The target is a bacterial DinB-like domain-containing protein: MESTIFRTLKNSIWSQFGASMDMLENAIEACPEQIWQGEKAFSHQAFHTLFFLDYYLTLKPVGFAPPSNFTYSEFGEEPPVEIFSKVEILDYLLFCKSKFEKLLSELNENLAEIRWINESKTMDYSILEILLYNLRHVQHHVGQLNLMLRQQIDDSPRWVYRYGIDPNFNS

The starting design is a 63-residue minibinder: RKYYKMTEKSLEFLLEIADKRIAKKLAKYLKDRYGIEPKIVKDKDGNDYYEFEFNGESYYVEI

Structure prediction before any mutation:
Amino acid sequence: MESTIFRTLKNSIWSQFGASMDMLENAIEACPEQIWQGEKAFSHQAFHTLFFLDYYLTLKPVGFAPPSNFTYSEFGEEPPVEIFSKVEILDYLLFCKSKFEKLLSELNENLAEIRWINESKTMDYSILEILLYNLRHVQHHVGQLNLMLRQQIDDSPRWVYRYGIDPNFNS
Amino acid sequence: RKYYKMTEKSLEFLLEIADKRIAKKLAKYLKDRYGIEPKIVKDKDGNDYYEFEFNGESYYVEI
């Protein structure tokens, strides 16, 4: 049985974590193809953001690998470095959104207290805290992406106040 | 460009992540990103699926 305050916490995380992912999506969509494929700074930063979004959403992070082929080309090569297309990155974001939504639907007070510990043991957080850590990390990089857009095309997407879809757990 | 072109790599990834919980979200995503409009079909046991085509082949996501 969830307490009222814990339900409020879940709704708040849904709203604000989801908003950060919508802002990430908007930044990716707004990036012109020439910039995406140019110096690769934007596309690499976008993939970096998604890789760690996925990682911090993984309840058992030791041995983590993203789905399919997303790690092979990103981490193994000095130039030329293979980049993912915009739509491949957007597909990955769909996966991350689904993963987040599943986690929130299953989140209860017991799961929130479980430890998230990385392989080197340099990170040791509750599941609740790693959710907040993840949100902070995503929003940090969204700020960087929006700055790149402002610098290169004199524009960036608008602020998103809350996730654009309703929670899957308020019954 | 309004729609992205579906590739075998994209299809394989989207099918890898598909399940009943996200079927409706995936159907909307296919329409919005790729311009692919899945249709609802039933199997012989009455289960609903989204059906869509790629390169002349049919693919299914259970609802």

The site centres on a target helix that presents V87, L90, L94 and F95 alongside the acidic E88, D91 and E101, with a loop bearing P67 and F70 nearby. The binder meets it mainly with two helices. Every structure and outcome here is a computer prediction, untested by experiment. Each mutant is compared with the reference, the best design so far, and replacements always refer to the binder.

What do K9W, F13Y and I22Q do to binding? They are predicted to impair it severely, leaving no reliable pose. In the reference, K9 forms a salt bridge with the target's E88, F13 nestles among P67, F70, D91, Y92 and F95, and I22 only grazes S98. An added hydroxyl may suit that largely nonpolar pocket poorly, though any of the three replacements could be responsible.

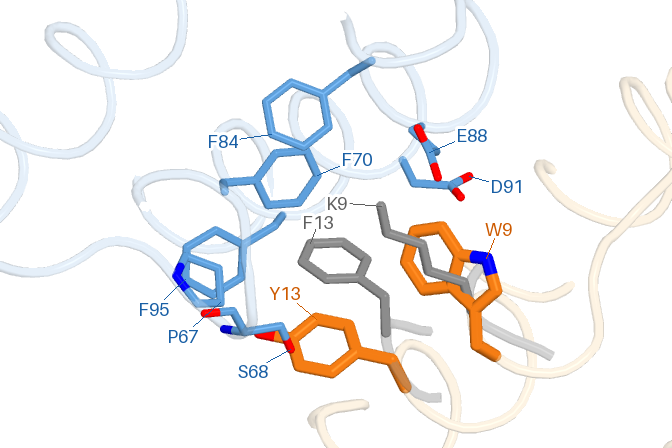
K9W and F13Y on the reference pose near target E88, F70 and F95, with old side chains gray, new ones orange and target residues blue. Dashes in these pictures mark polar contacts in a single prediction; the description keeps to bonds found in a majority of the models.

Do Y4R, K9E and L26Y raise, lower or preserve binding? They lower it sharply in the prediction, and the binder's placement becomes uncertain. In the reference, Y4 covers the target's V87 and L90, while L26 just brushes L94. Reversing the charge at position 9 could turn attraction to the target's E88 into repulsion.

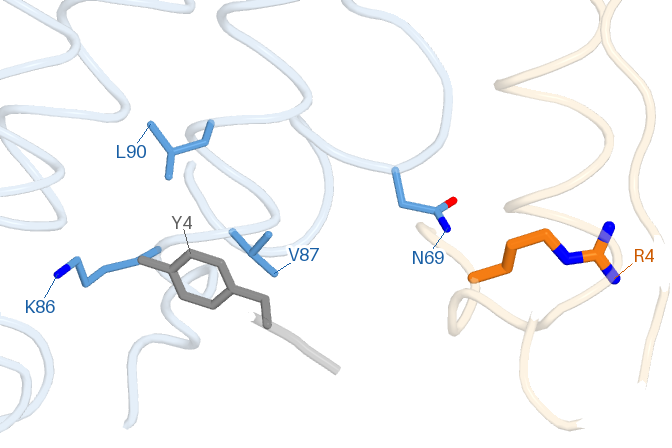
Y4R on the reference pose, beside target V87 and L90.

Do I22V, K25T and R33Q leave the target more firmly bound? No, far less firmly, according to the model, which finds no convincing arrangement. The binder's K25 pairs with the target's E101, and its R33 with the target's E25 and E29. Removing both positive charges may cost too much on this acidic surface, while I22V trims a marginal contact.

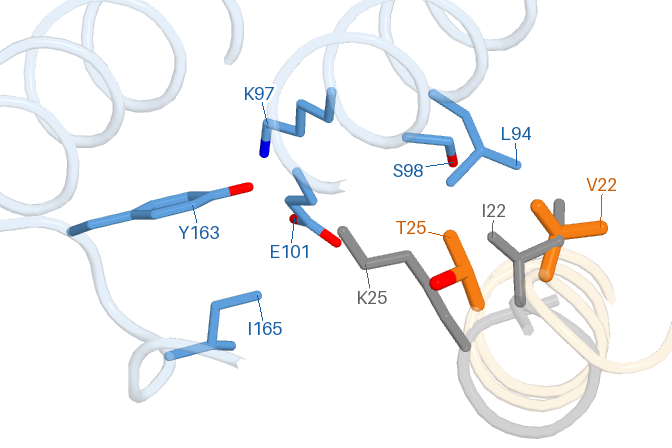
K25T and I22V on the reference pose, near target L94, S98 and E101.

If F13W, Y29F and Y34W go in, is the complex more or less stable? Much less stable, by prediction, with no dependable geometry. The binder's Y29 and Y34 both hydrogen-bond to the target's D91, and these replacements remove both hydroxyls. Tryptophan may also crowd the pocket that F13 fills.

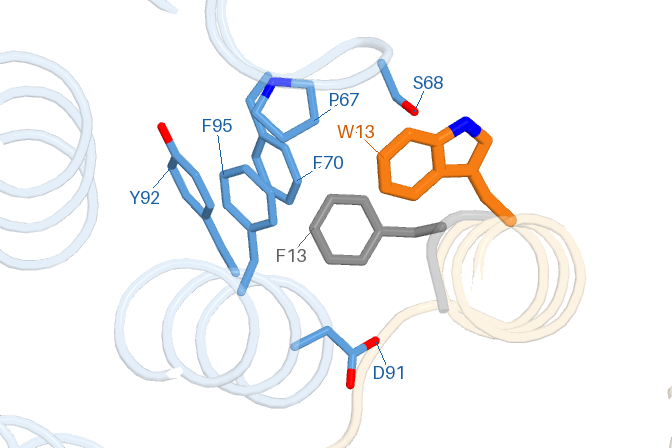
F13W on the reference pose, among target P67, F70, Y92 and F95.

What is the impact of Y4D, K9L and Y29F? Predicted binding strength falls steeply, and no pose can be trusted. Aspartate puts a charge where Y4 covers the target's V87 and L90, leucine cannot form a salt bridge with E88, and phenylalanine cannot donate a hydrogen bond to D91. Their separate costs are unknown.

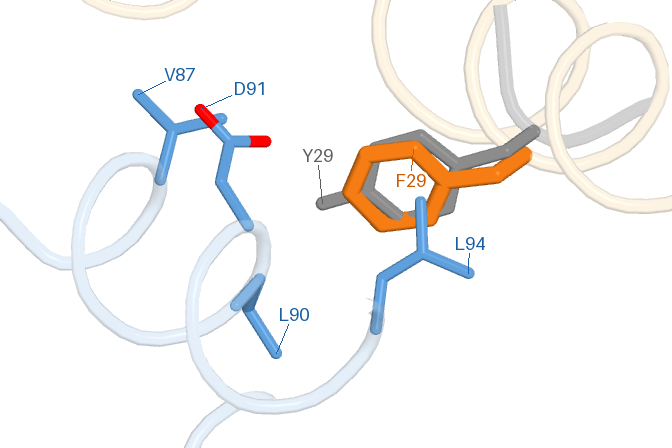
Y29F on the reference pose, near target L90, D91 and L94.

Do K25D, Y29R and R33Y make the binder stickier? No, it is predicted to be about equally sticky, so the reference stays. The new R29 trades tyrosine's hydrogen bond to the target's D91 for salt bridges with D91 and E25. Y33 hydrogen-bonds to the target's E25 and E29, arginine's former partners. These contacts may offset D25, which faces a like charge in the target's E101.

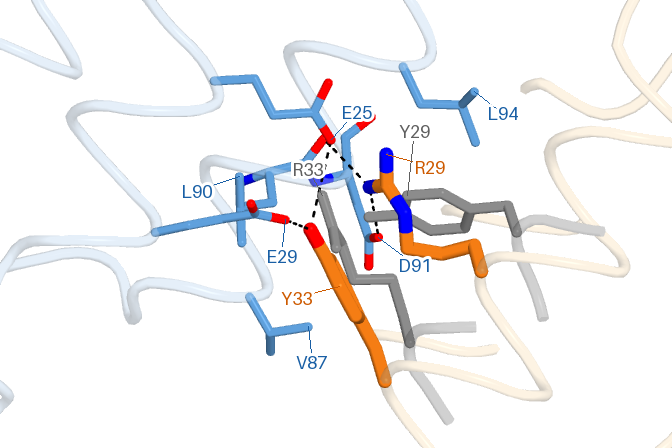
Y29R and R33Y with target E25, E29, L90 and D91.

What happens to binding with F13Y, L14K and Y29I? It is predicted to be badly impaired, with the docking unresolved. A hydroxyl again enters position 13, lysine replaces a leucine resting against the target's D91, and isoleucine cannot make Y29's hydrogen bonds. Lysine might seem a good partner for D91, but this combination shows no benefit.

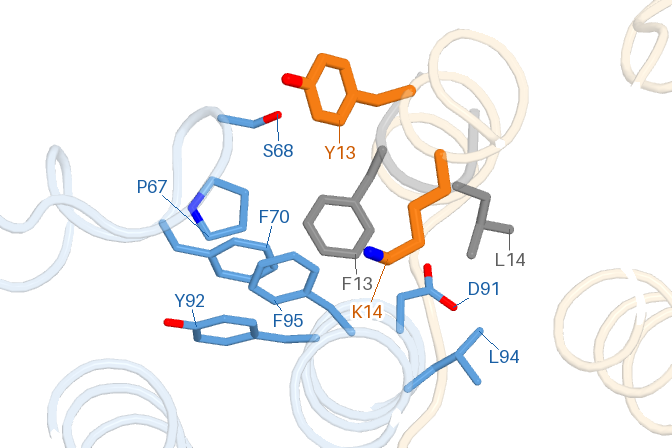
F13Y and L14K on the reference pose, near target F70, D91 and F95.

Is binding raised, lowered or preserved by K9S, K25S and Y50F? It is greatly lowered in the model, which settles on no clear complex. Y50 has no lasting contact with the target, so suspicion falls on the serines, which give up the salt bridges to the target's E88 and E101 and offer little packing in return.

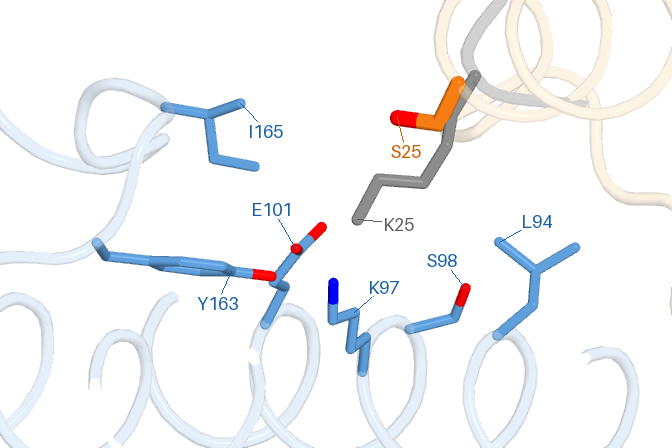
K25S on the reference pose, near target L94 and E101.

Is the target held more firmly with F13I, L14V and K25L? Yes, far more firmly by prediction, and this mutant becomes the reference. L25 gives up lysine's salt bridge but lies against the target's L94, K97, S98, E101 and I165, suggesting that this patch rewards broad packing. I13 keeps only the contact with D91, and V14 just grazes L94. The binder's S10 gains a hydrogen bond to D91, and its I17 reaches S98 and K102. The gain belongs to the three replacements together.

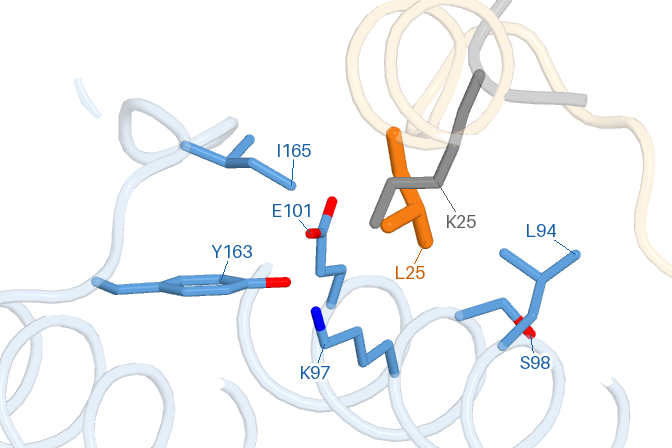
K25L among target L94, K97, S98, E101 and I165.

Would I13M, L25Y and Y29H make the complex more or less stable? More stable, the model predicts, and all three are carried into a new reference. Flexible M13 regains the target's P67, F70, Y92 and F95, which isoleucine misses. Y25 extends to the target's W14, still touches E101 and I165, and hydrogen-bonds to the backbone of N168. H29 exchanges tyrosine's hydrogen bond to D91 for one to E101, and rests on L94 and K97. The wider footprint plausibly explains the gain.

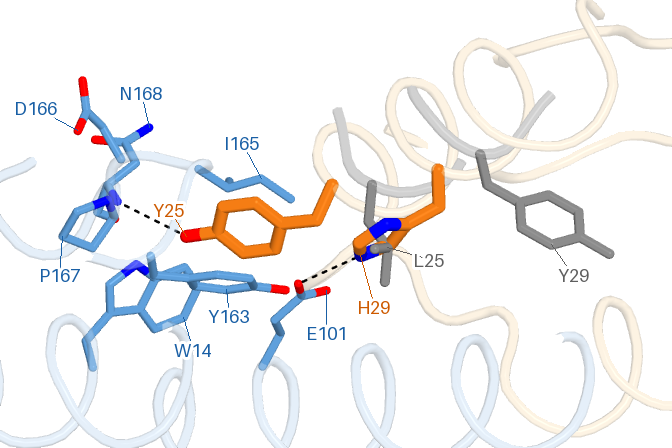
L25Y and Y29H with target W14, E101, I165 and N168.

How do Y4W, I22W and R33L affect binding strength? It drops heavily in the prediction, leaving the orientation in doubt. In this reference I22 fits against the target's S98, E101 and K102, where tryptophan may be too large. Leucine forfeits R33's salt bridge to the target's E25 and its hydrogen bond to the L90 backbone, while W4 adds bulk where tyrosine meets V87.

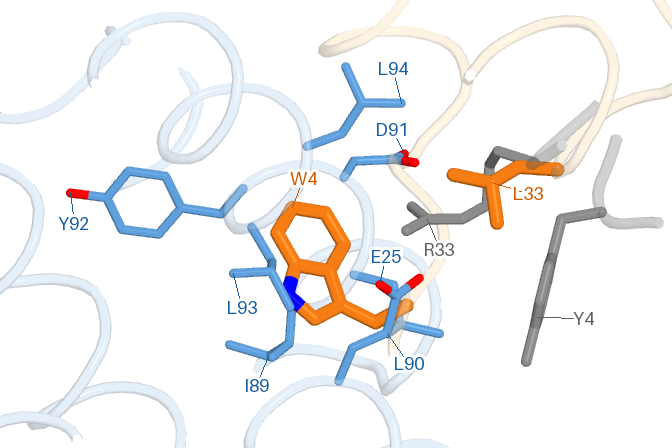
Y4W and R33L on the reference pose, near target E25, L90 and L94.

Is the binder stickier with M13Y, R21T and L26Q? No, it is predicted to be much less sticky, without a credible pose. Tyrosine puts a rigid, polar-tipped ring into methionine's pocket, and threonine drops R21's salt bridge to the target's E106. L26 hardly meets the target, so any harm from glutamine might arise within the binder's own fold.

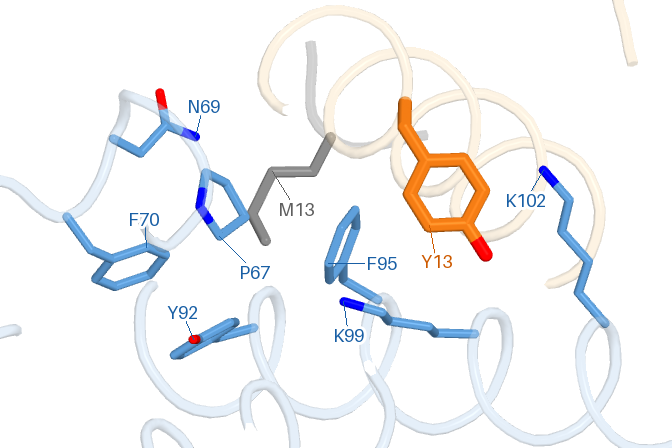
M13Y on the reference pose, among target P67, F70, Y92 and F95.

What do Y4R, D19N and R33K do to binding? They leave predicted binding about unchanged, and are not kept. R4 retains tyrosine's contact with the target's L90 and forms salt bridges with the target's E25 and E29. K33 pairs with that same E29 but loses arginine's other contacts, and N19 gives up the salt bridge to K102. Gains and losses seem to cancel, so arginine at position 4 is tolerable in this company.

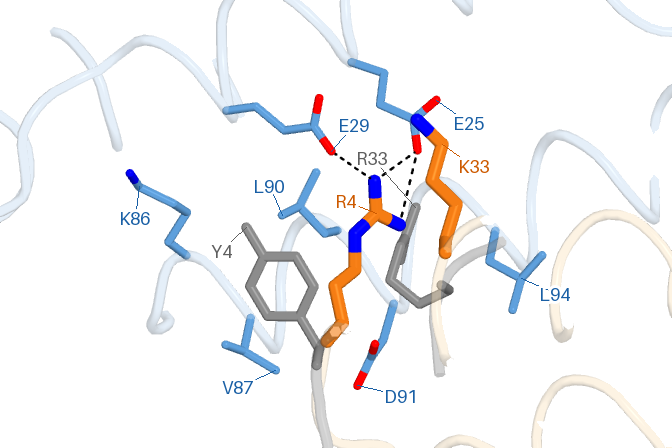
Y4R and R33K with target E25, E29 and L90.

Do Y4Q, H29Y and R33Y raise, lower or preserve binding? The prediction is a steep fall, with no well-defined complex. They disturb Y4's packing on the target's V87 and L90, H29's hydrogen bond to E101 and R33's salt bridge to the target's E25. Tyrosine is accepted at both 29 and 33 in earlier designs, so context probably matters.

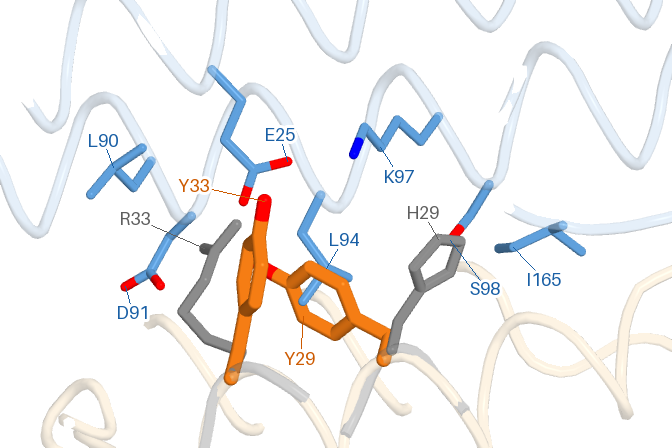
H29Y and R33Y on the reference pose, near target E25, L94 and K97.

Do Y4L, M13R and D19E give a firmer hold on the target? No, the modelled hold is far weaker and its geometry unreliable. Leucine stays nonpolar beside the target's V87, and glutamate keeps the charge that pairs with K102. Arginine, bringing a charge to the pocket lined by F70 and F95, is the likeliest cause, though it is not tested alone.

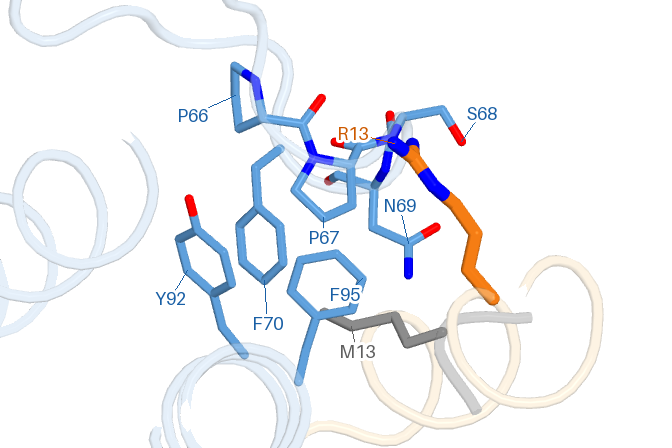
M13R on the reference pose, near target P67, F70 and F95.

With M13Y, E16L and Y34F, is the complex more or less stable? Far less stable in the prediction, which yields no secure placement. Leucine looks reasonable where E16 touches the target's F95, but Y34F removes a hydrogen bond to D91. Every mutant with tyrosine at 13 fares badly, which suggests a poor fit in that pocket.

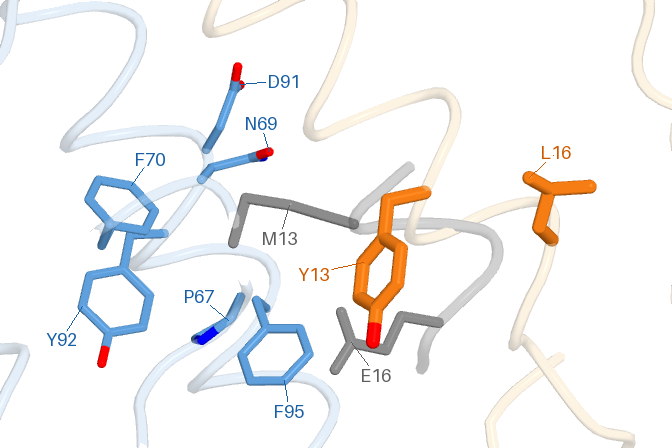
M13Y and E16L on the reference pose, near target F70, Y92 and F95.

What impact do E12Q, Y25F and L26A have? Computed binding strength decreases greatly, and the pose is indeterminate. E12 and L26 only skim the target, while Y25F keeps the ring but loses the hydroxyl that can bond to the target's N168 backbone. Since leucine serves at 25 in an earlier reference, the contacts alone do not explain so large a loss.

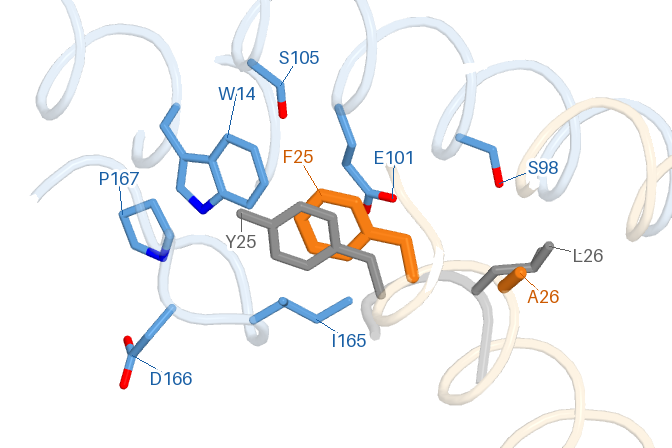
Y25F and L26A on the reference pose, near target W14, E101 and I165.

The best design carries F13M, L14V, K25Y and Y29H, and is predicted to bind far better than the start, with a confidently modelled interface: RKYYKMTEKSLEMVLEIADKRIAKYLAKHLKDRYGIEPKIVKDKDGNDYYEFEFNGESYYVEI

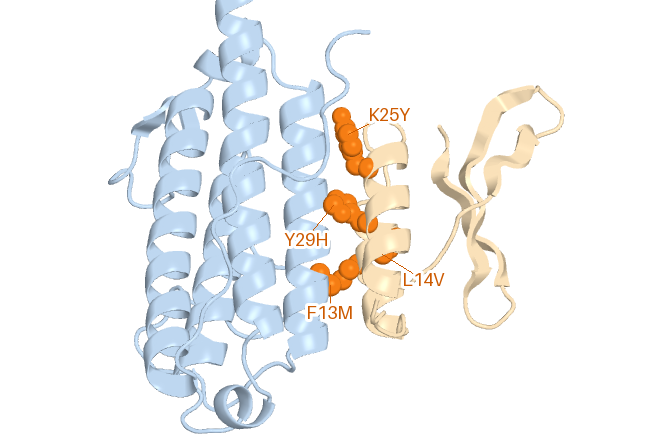
The final complex, with the target pale blue, the binder pale orange and side chains that differ from the start as orange spheres.

What, then, does this target want? The predictions favor a nonpolar side chain at binder position 13, with methionine filling the pocket around the target's F70 and F95, and I17 and I22 packing further along the target helix. At 25 they favor leucine or tyrosine reaching the target's I165. They also favor hydrogen-bond donors for the target's acids: S10 and Y34 for D91, H29 for E101, and R33 for E25. Y4 covers the target's V87 and L90, while the binder's K9, D19 and R21 pair with E88, K102 and E106.

The predictions argue against tyrosine, tryptophan or arginine at 13, serine or threonine at 25, and side chains without a suitable donor at 29, 33 or 34. Every mutant altering K9 or L26 also fares badly. Because the replacements always come in threes, each of these preferences remains an inference.